Side-chain replacements in a minibinder for an archaeal lipoate--protein ligase

A phenylalanine on a loop sat at the heart of the binding site, with a histidine and a tyrosine nearby. The target was an archaeal lipoate--protein ligase, possibly a single domain of it, and its partner was a 64-residue minibinder. All structures and binding outcomes here were computed, and none came from an assay.

Target sequence: MKKEVTTKKAGGKLLRVKVDYTGDTINNVVLGGDFFMHPEEKIEELENSLKNTKVADVKKRVYEVVDGVVLYGVDADTIVESVLEAAK

Starting binder: SIKKKVLEILKKNRKKLKKFFEKAIKQGMMESEGDEEDFVNSFTDDELEQLLEFLKIILKDEEQ

Modelled complex:
Amino acid sequence: MKKEVTTKKAGGKLLRVKVDYTGDTINNVVLGGDFFMHPEEKIEELENSLKNTKVADVKKRVYEVVDGVVLYGVDADTIVESVLEAAK
Amino acid sequence: SIKKKVLEILKKNRKKLKKFFEKAIKQGMMESEGDEEDFVNSFTDDELEQLLEFLKIILKDEEQ
């Protein structure tokens, strides 16, 4: 299944999440939108960490990758919620 | 103004902010590295204050 969710938290920037999933397994995630990370490479690292991941493990993986990462326009909870919504 | 501050930082630090600009271009927030004025003008002043603090962190980390 492939699904896209667009989210904008109040006071935040646009977050666009594309998920390819099968049952409760996420095959791939693409994170787009008007937000930034520092280091910026963490965006790709996050996408990679969510490949072949159980839906139940998404929150843990997101928090592990973004620990110590500076975020602009988005927060970790919004990323988690958007990935989970896209995998429904 | 906060717009002038952010604009000056973007123009003076293109090399140190290369990945920042690449992300902005990839997402359609900028068409190219010459479009900093249009980019900055698309933000509210509150967003620019937060962006300024974000950019300062990048630039501090790029110091030798």
């Amino acid at each position: 299944m492939k699904k896209e969710v667009t989210t904008k938290k109040a006071g935040g920037k646009l977050l666009r999440v594309k998920v390819d999933y099968t049952g409760d397994t996420i095959n791939n995630v693409v994170l787009g939108g008007d937000f930034f990370m520092h280091p910026e490479e963490k965006i790709e690292e996050l996408e990679n960490s969510l490949k072949n991941t159980k839906v139940a493990d998404v929150k843990k993986r997101v928090y592990e990758v973004v620990d110590g990462v500076v975020l602009y326009g988005v927060d970790a909870d919004t990323i988690v919620e958007s990935v989970l919504e896209a995998a429904k | 103004s906060i717009k002038k501050k952010v604009l000056e930082i973007l123009k003076k630090n293109r090399k140190k902010l290369k990945k920042f600009f690449e992300k902005a271009i990839k997402q359609g927030m900028m068409e190219s590295e010459g479009d900093e004025e249009d980019f900055v003008n698309s933000f509210t002043d509150d967003e620019l204050e937060q962006l300024l603090e974000f950019l300062k962190i990048i630039l501090k980390d790029e110091e030798q």

Each mutant was made from the best binder so far, called the template, and compared with it.

The first mutant, p.Met29Gln + p.Phe54Tyr, scored below the starting template. In a binder loop, Gln29 kept methionine's packing against target Asp34 and Phe36 and added a hydrogen bond to the Asp34 backbone. On helix 4, Tyr54 traded packing against target Met37 for a bond to its backbone. Polar groups must shed water to form such bonds, a cost perhaps not repaid here.

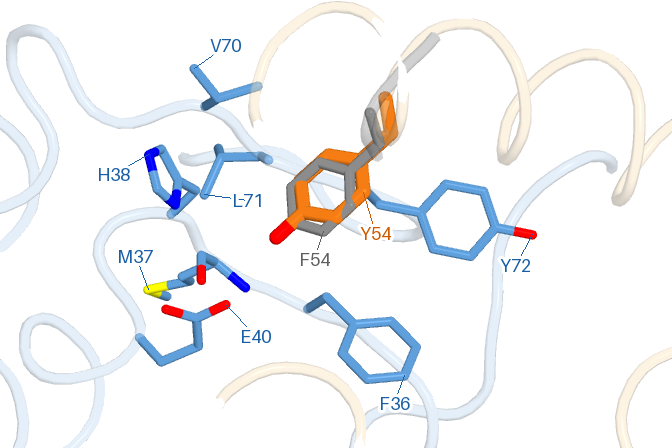
The p.Phe54Tyr replacement beside target Phe36, Met37, His38 and Tyr72, with the old side chain gray, the new one orange and target residues blue. Throughout, dashed lines are the polar contacts of just the one model drawn; the text counts only contacts that most of the models share.

With p.Gln50Lys + p.Phe54Tyr, predicted binding was far weaker. Both original helix 4 residues had rested against target Tyr72. The mutant could not be placed reliably, so its contacts offered no explanation.

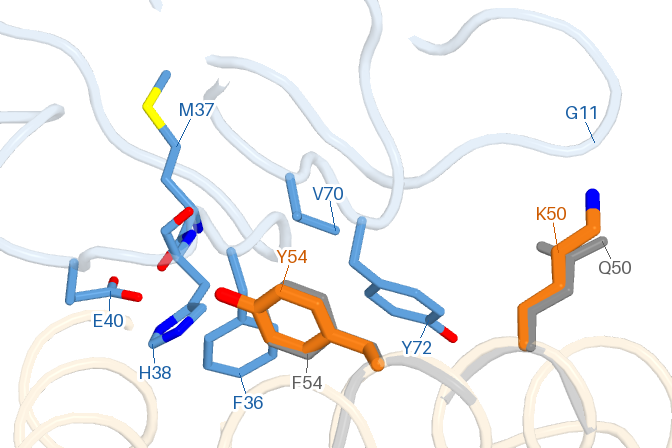
The p.Gln50Lys + p.Phe54Tyr mutant overlaid on the template's pose, near target Gly11, Phe36 and Tyr72.

Combining p.Met29Gln + p.Gln50Lys + p.Phe54Tyr decreased predicted affinity. The new side chains all hydrogen-bonded to the target backbone: Gln29 at Asp34, Lys50 at Gly11, and Tyr54 at Met37 and His38. However, binder Gln27 and Asp61 lost their packing, which may have outweighed those bonds.

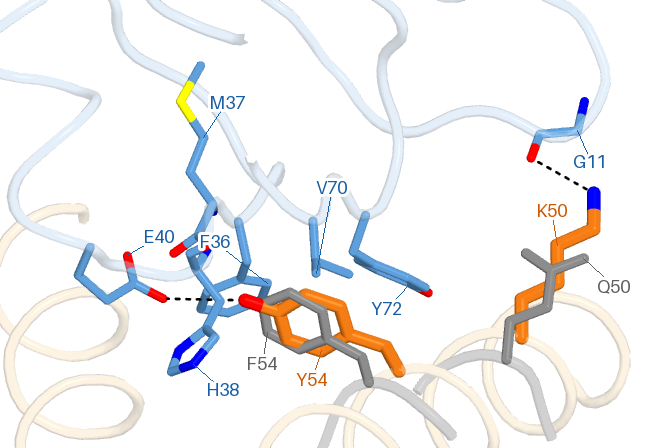
Replacements p.Gln50Lys + p.Phe54Tyr beside target Gly11, Met37 and His38.

The p.Lys11Glu + p.Asp61Glu mutant scored below the template. Position 11, on helix 1, had no lasting target contact in either form. On helix 4, Glu61 kept aspartate's hydrogen bond to target His38 but not its packing. Either the longer side chain or the added negative charge could have been responsible.

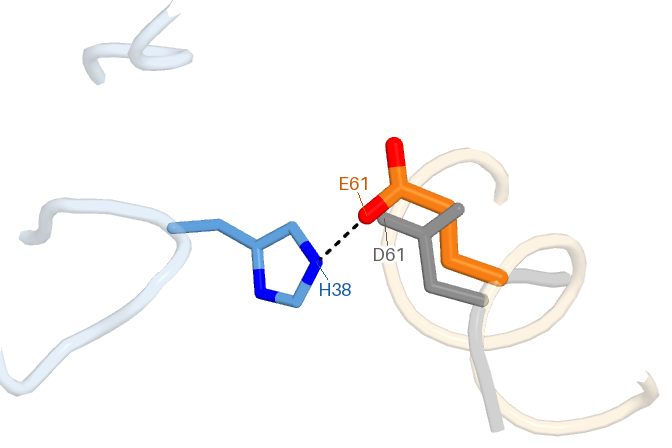
The p.Asp61Glu replacement beside target His38.

Predicted affinity decreased sharply with p.Phe20Leu + p.Glu47Tyr. Binder Phe20 had touched target Phe36, while binder Glu47 had formed a salt bridge with target Lys13. No dependable complex emerged, plausibly because an aromatic contact and a charge pair were removed together.

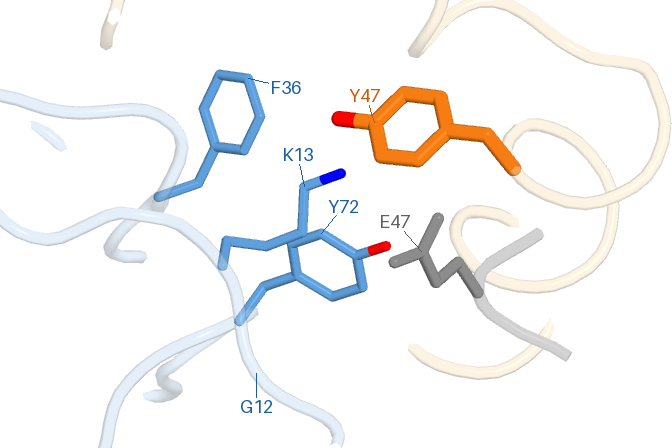
The p.Glu47Tyr replacement on the template's pose, near target Lys13 and Tyr72.

For p.Lys23Trp + p.Met29Gln + p.Ile58Val, predicted binding was stronger, and this mutant became the template. On helix 2, Trp23 lost lysine's hydrogen bond to target Gly33 but kept the one to the Phe35 backbone. It still lay against target Phe36, Glu40 and Ile43, and now also covered Gly32 and Phe35. Binder Gln29 touched only target Asp34, Val58 stayed against target His38, and binder Leu51 reached Phe36. Tryptophan's broad ring and hydrogen-bond donor plausibly suited this exposed loop, although its contribution was not isolated.

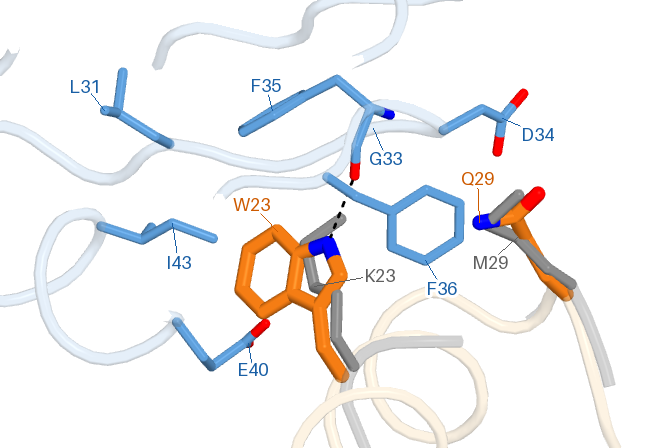
Replacements p.Lys23Trp + p.Met29Gln beside target Asp34, Phe35, Phe36 and Ile43.

Next, p.Trp23Tyr + p.Gln27Glu scored far below the new template. Tyr23 lost tryptophan's packing against target Gly32 and Phe35, along with the backbone bond. A helical turn away, Glu27 still bonded to target Gly33 but no longer packed against it. Thinner coverage of the target loop was a likely cause.

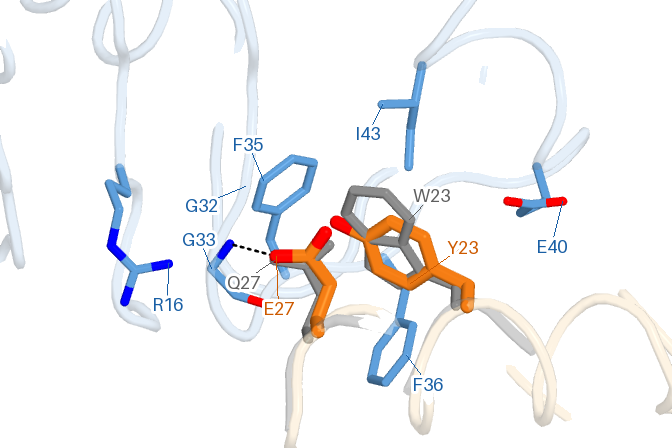
Replacements p.Trp23Tyr + p.Gln27Glu beside target Gly32, Gly33 and Phe35.

Predicted affinity increased with p.Gly34Tyr + p.Glu63Ser, and both replacements were carried forward. Neither binder position, 34 in a loop or 63 on helix 4, touched the target consistently before or after, so the contacts did not explain the gain.

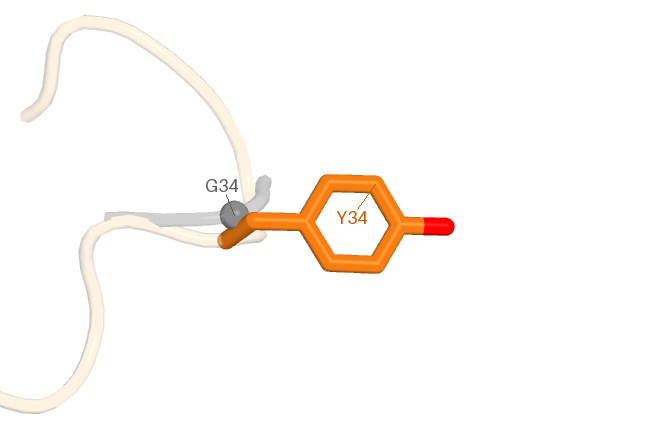
The p.Gly34Tyr replacement, with no target residue near enough to draw.

The p.Phe54Tyr + p.Glu62Leu mutant scored above the template and took its place. Tyr54 exchanged packing against target Met37 for hydrogen bonds to the Met37 and His38 backbone, and picked up contact with Leu71. Leu62 settled against target His38, which glutamate had not engaged. Binder Phe20 gained a backbone hydrogen bond to target Glu40, while binder Trp23 lost contact with that residue. Since Tyr54 had also appeared in lower-scoring mutants, either its value depended on its surroundings or Leu62 supplied the gain.

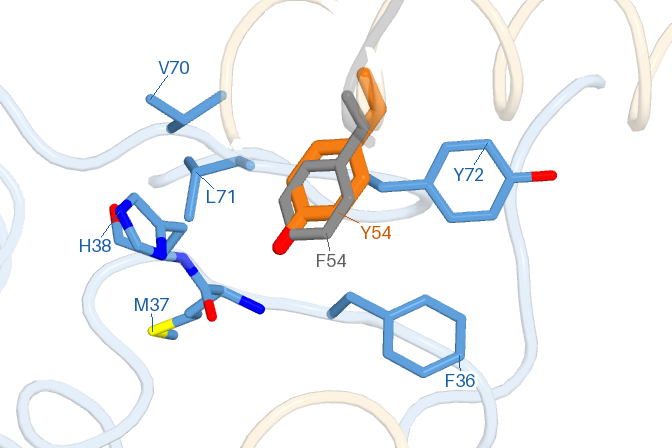
The p.Phe54Tyr replacement among target Met37, His38, Leu71 and Tyr72.

With p.Gln27Glu + p.Gln29Arg, predicted binding became much weaker. Both positions kept their contacts and added salt bridges, Glu27 to target Arg16 and Arg29 to target Asp34. But Arg29 also approached the positive target Lys13, and binder Phe20 lost its backbone bond. Exposed salt bridges often contribute little, and repulsion may have dominated.

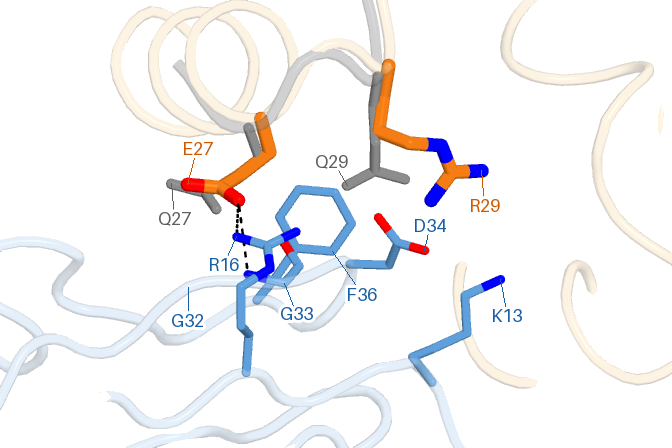
Replacements p.Gln27Glu + p.Gln29Arg beside target Lys13, Arg16 and Asp34.

A large decrease in predicted affinity followed p.Ala24Leu + p.Tyr54Arg. Both original residues had packed against target Phe36, and the mutant's placement was uncertain. Leucine may have crowded a space sized for alanine, while arginine would have put a charge among largely nonpolar neighbours.

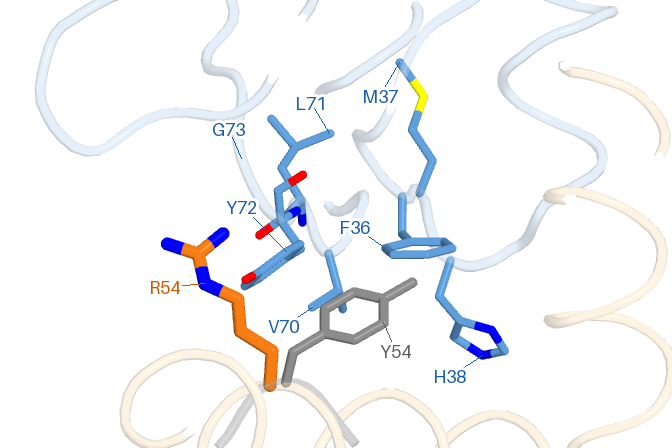
The p.Tyr54Arg replacement on the template's pose, near target Phe36, Val70 and Tyr72.

The p.Phe39Ile + p.Glu47Arg + p.Leu62His mutant scored far below the template. Phe39, on binder helix 3, had touched target Phe36, and Leu62 had touched target His38. No trustworthy arrangement was found. Arg47 might have repelled target Lys13, though lost packing could also have mattered.

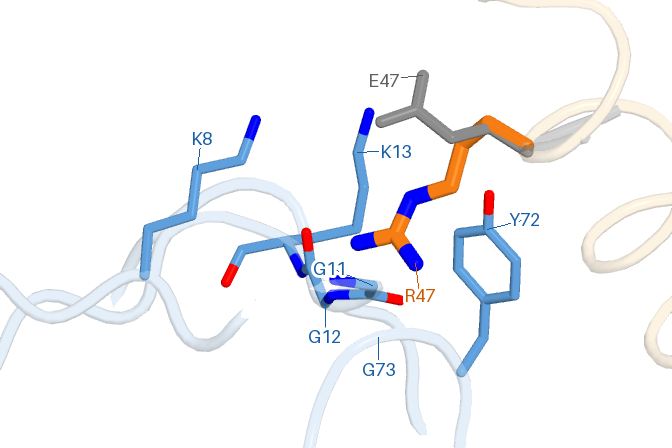
The p.Glu47Arg replacement on the template's pose, near target Lys8, Lys13 and Tyr72.

Predicted binding was far weaker for p.Glu47Leu + p.Gln50Leu. The original helix 4 residues had met target Lys13 and Tyr72, and the new contacts could not be established. Leucine cannot form a salt bridge, so this polar edge probably gained little from extra hydrophobic surface.

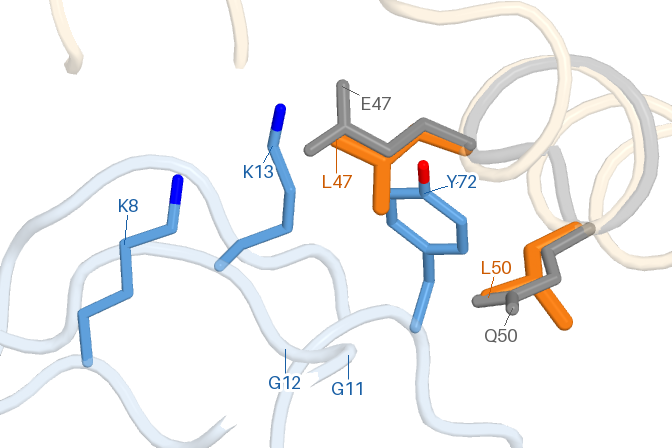
Replacements p.Glu47Leu + p.Gln50Leu on the template's pose, near target Lys13 and Tyr72.

Introducing p.Trp23Gln + p.Gln29Arg + p.Gln50Glu greatly decreased predicted affinity. Gln23 bonded to the backbone of target Met37 instead of Phe35, and no longer covered Gly32 or Phe35. Arg29 again sat near target Lys13, while Glu50 stayed against target Tyr72. Binder Gln27 shifted its bond from target Gly33 to Phe35. Poorer loop coverage and repulsion were both plausible causes.

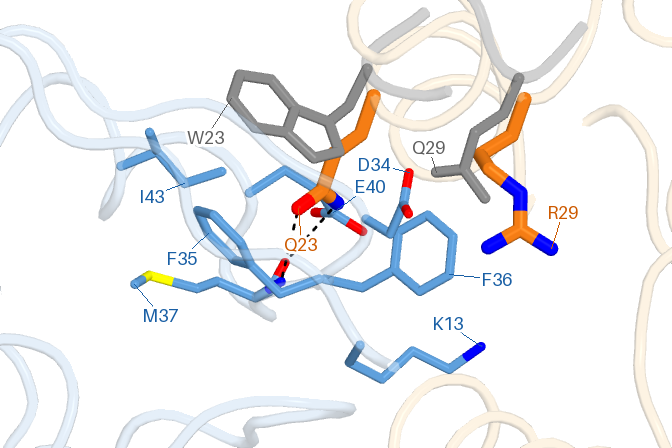
Replacements p.Trp23Gln + p.Gln29Arg beside target Lys13, Asp34, Phe35 and Met37.

The pair p.Trp23Gln + p.Phe43Tyr scored far below the template. Binder Trp23 had spanned the target's Phe36 loop, and Phe43, in a binder loop, had leaned on target Tyr72. No clear binding mode emerged, but the result fitted a preference for tryptophan at position 23.

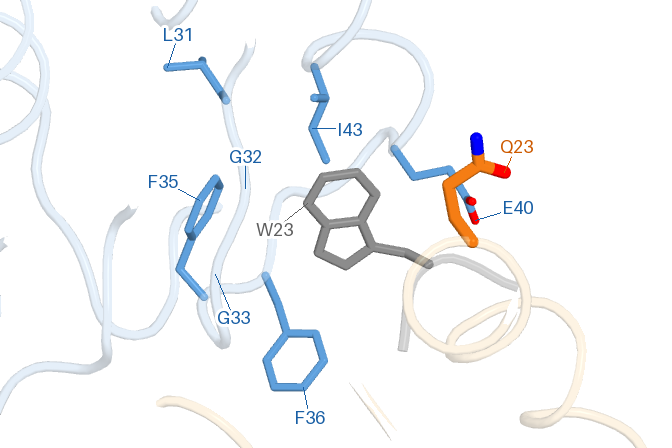
The p.Trp23Gln replacement beside target Gly32, Phe35 and Phe36.

For p.Lys19Gly + p.Leu51Ala + p.Val58Phe, predicted affinity decreased steeply. Binder Lys19 had paired with target Glu41, Leu51 had bridged target Phe36 and Tyr72, and Val58 had touched target His38. The new geometry was unresolved, but glycine could have loosened helix 2, alanine left a cavity, or phenylalanine caused crowding.

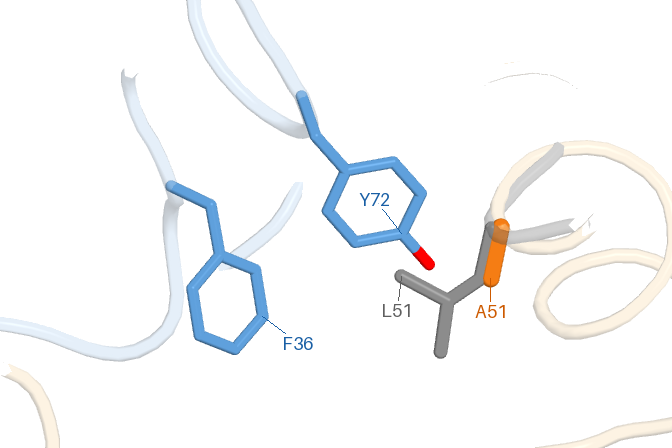
The p.Leu51Ala replacement on the template's pose, near target Phe36 and Tyr72.

With p.Phe43Met + p.Glu47Lys, predicted binding was much weaker. The replacements removed a ring beside target Tyr72 and reversed the charge facing target Lys13, and the complex could not be modelled reliably. Every mutant lacking binder Glu47 fared similarly, suggesting that its salt bridge mattered, although it was never replaced alone.

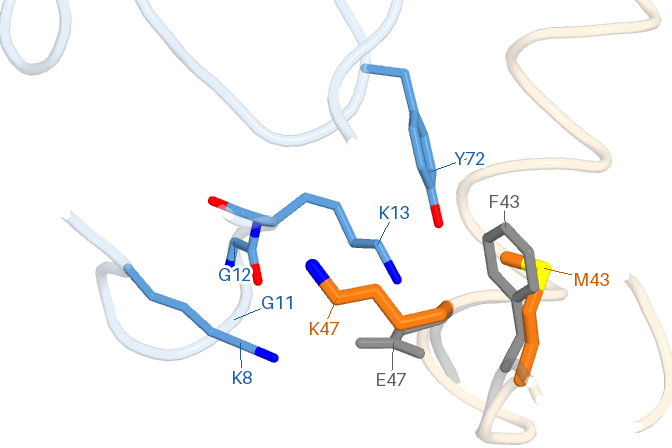
Replacements p.Phe43Met + p.Glu47Lys on the template's pose, near target Lys13 and Tyr72.

The best design overall carried p.Lys23Trp + p.Met29Gln + p.Gly34Tyr + p.Phe54Tyr + p.Ile58Val + p.Glu62Leu + p.Glu63Ser. It scored far above the start, and its interface was predicted with confidence.

Final binder: SIKKKVLEILKKNRKKLKKFFEWAIKQGQMESEYDEEDFVNSFTDDELEQLLEYLKIVLKDLSQ

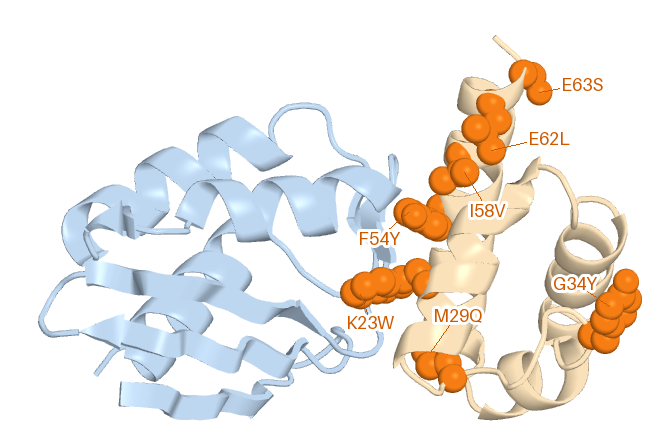
The whole final complex, with the target pale blue, the binder pale orange and side chains that differ from the start as orange spheres.

The predictions favored a binder that surrounded target Phe36 and Tyr72 with well-fitted, largely nonpolar side chains: binder Phe20, Ala24, Phe39, Phe43, Leu51 and an aromatic residue at 54. Tyrosine there bonded to the target backbone, but was favored only in a later template and together with Leu62. Binder Trp23 and Gln27 covered the target loop from Gly32 to Phe36, while binder Val58, Asp61 and Leu62 gathered around target His38. At the edges, the predictions favored an acid at binder position 47 facing target Lys13, and lysine at 19 facing target Glu41.

They disfavored smaller substitutes for binder Trp23, arginine at 29 or 54, loss of the acid at 47, and marked size changes at 24, 51 or 58, though each warning came from combined replacements. Extra hydrogen bonds or salt bridges did not by themselves ensure stronger predicted binding, particularly when packing was lost or like charges were brought together.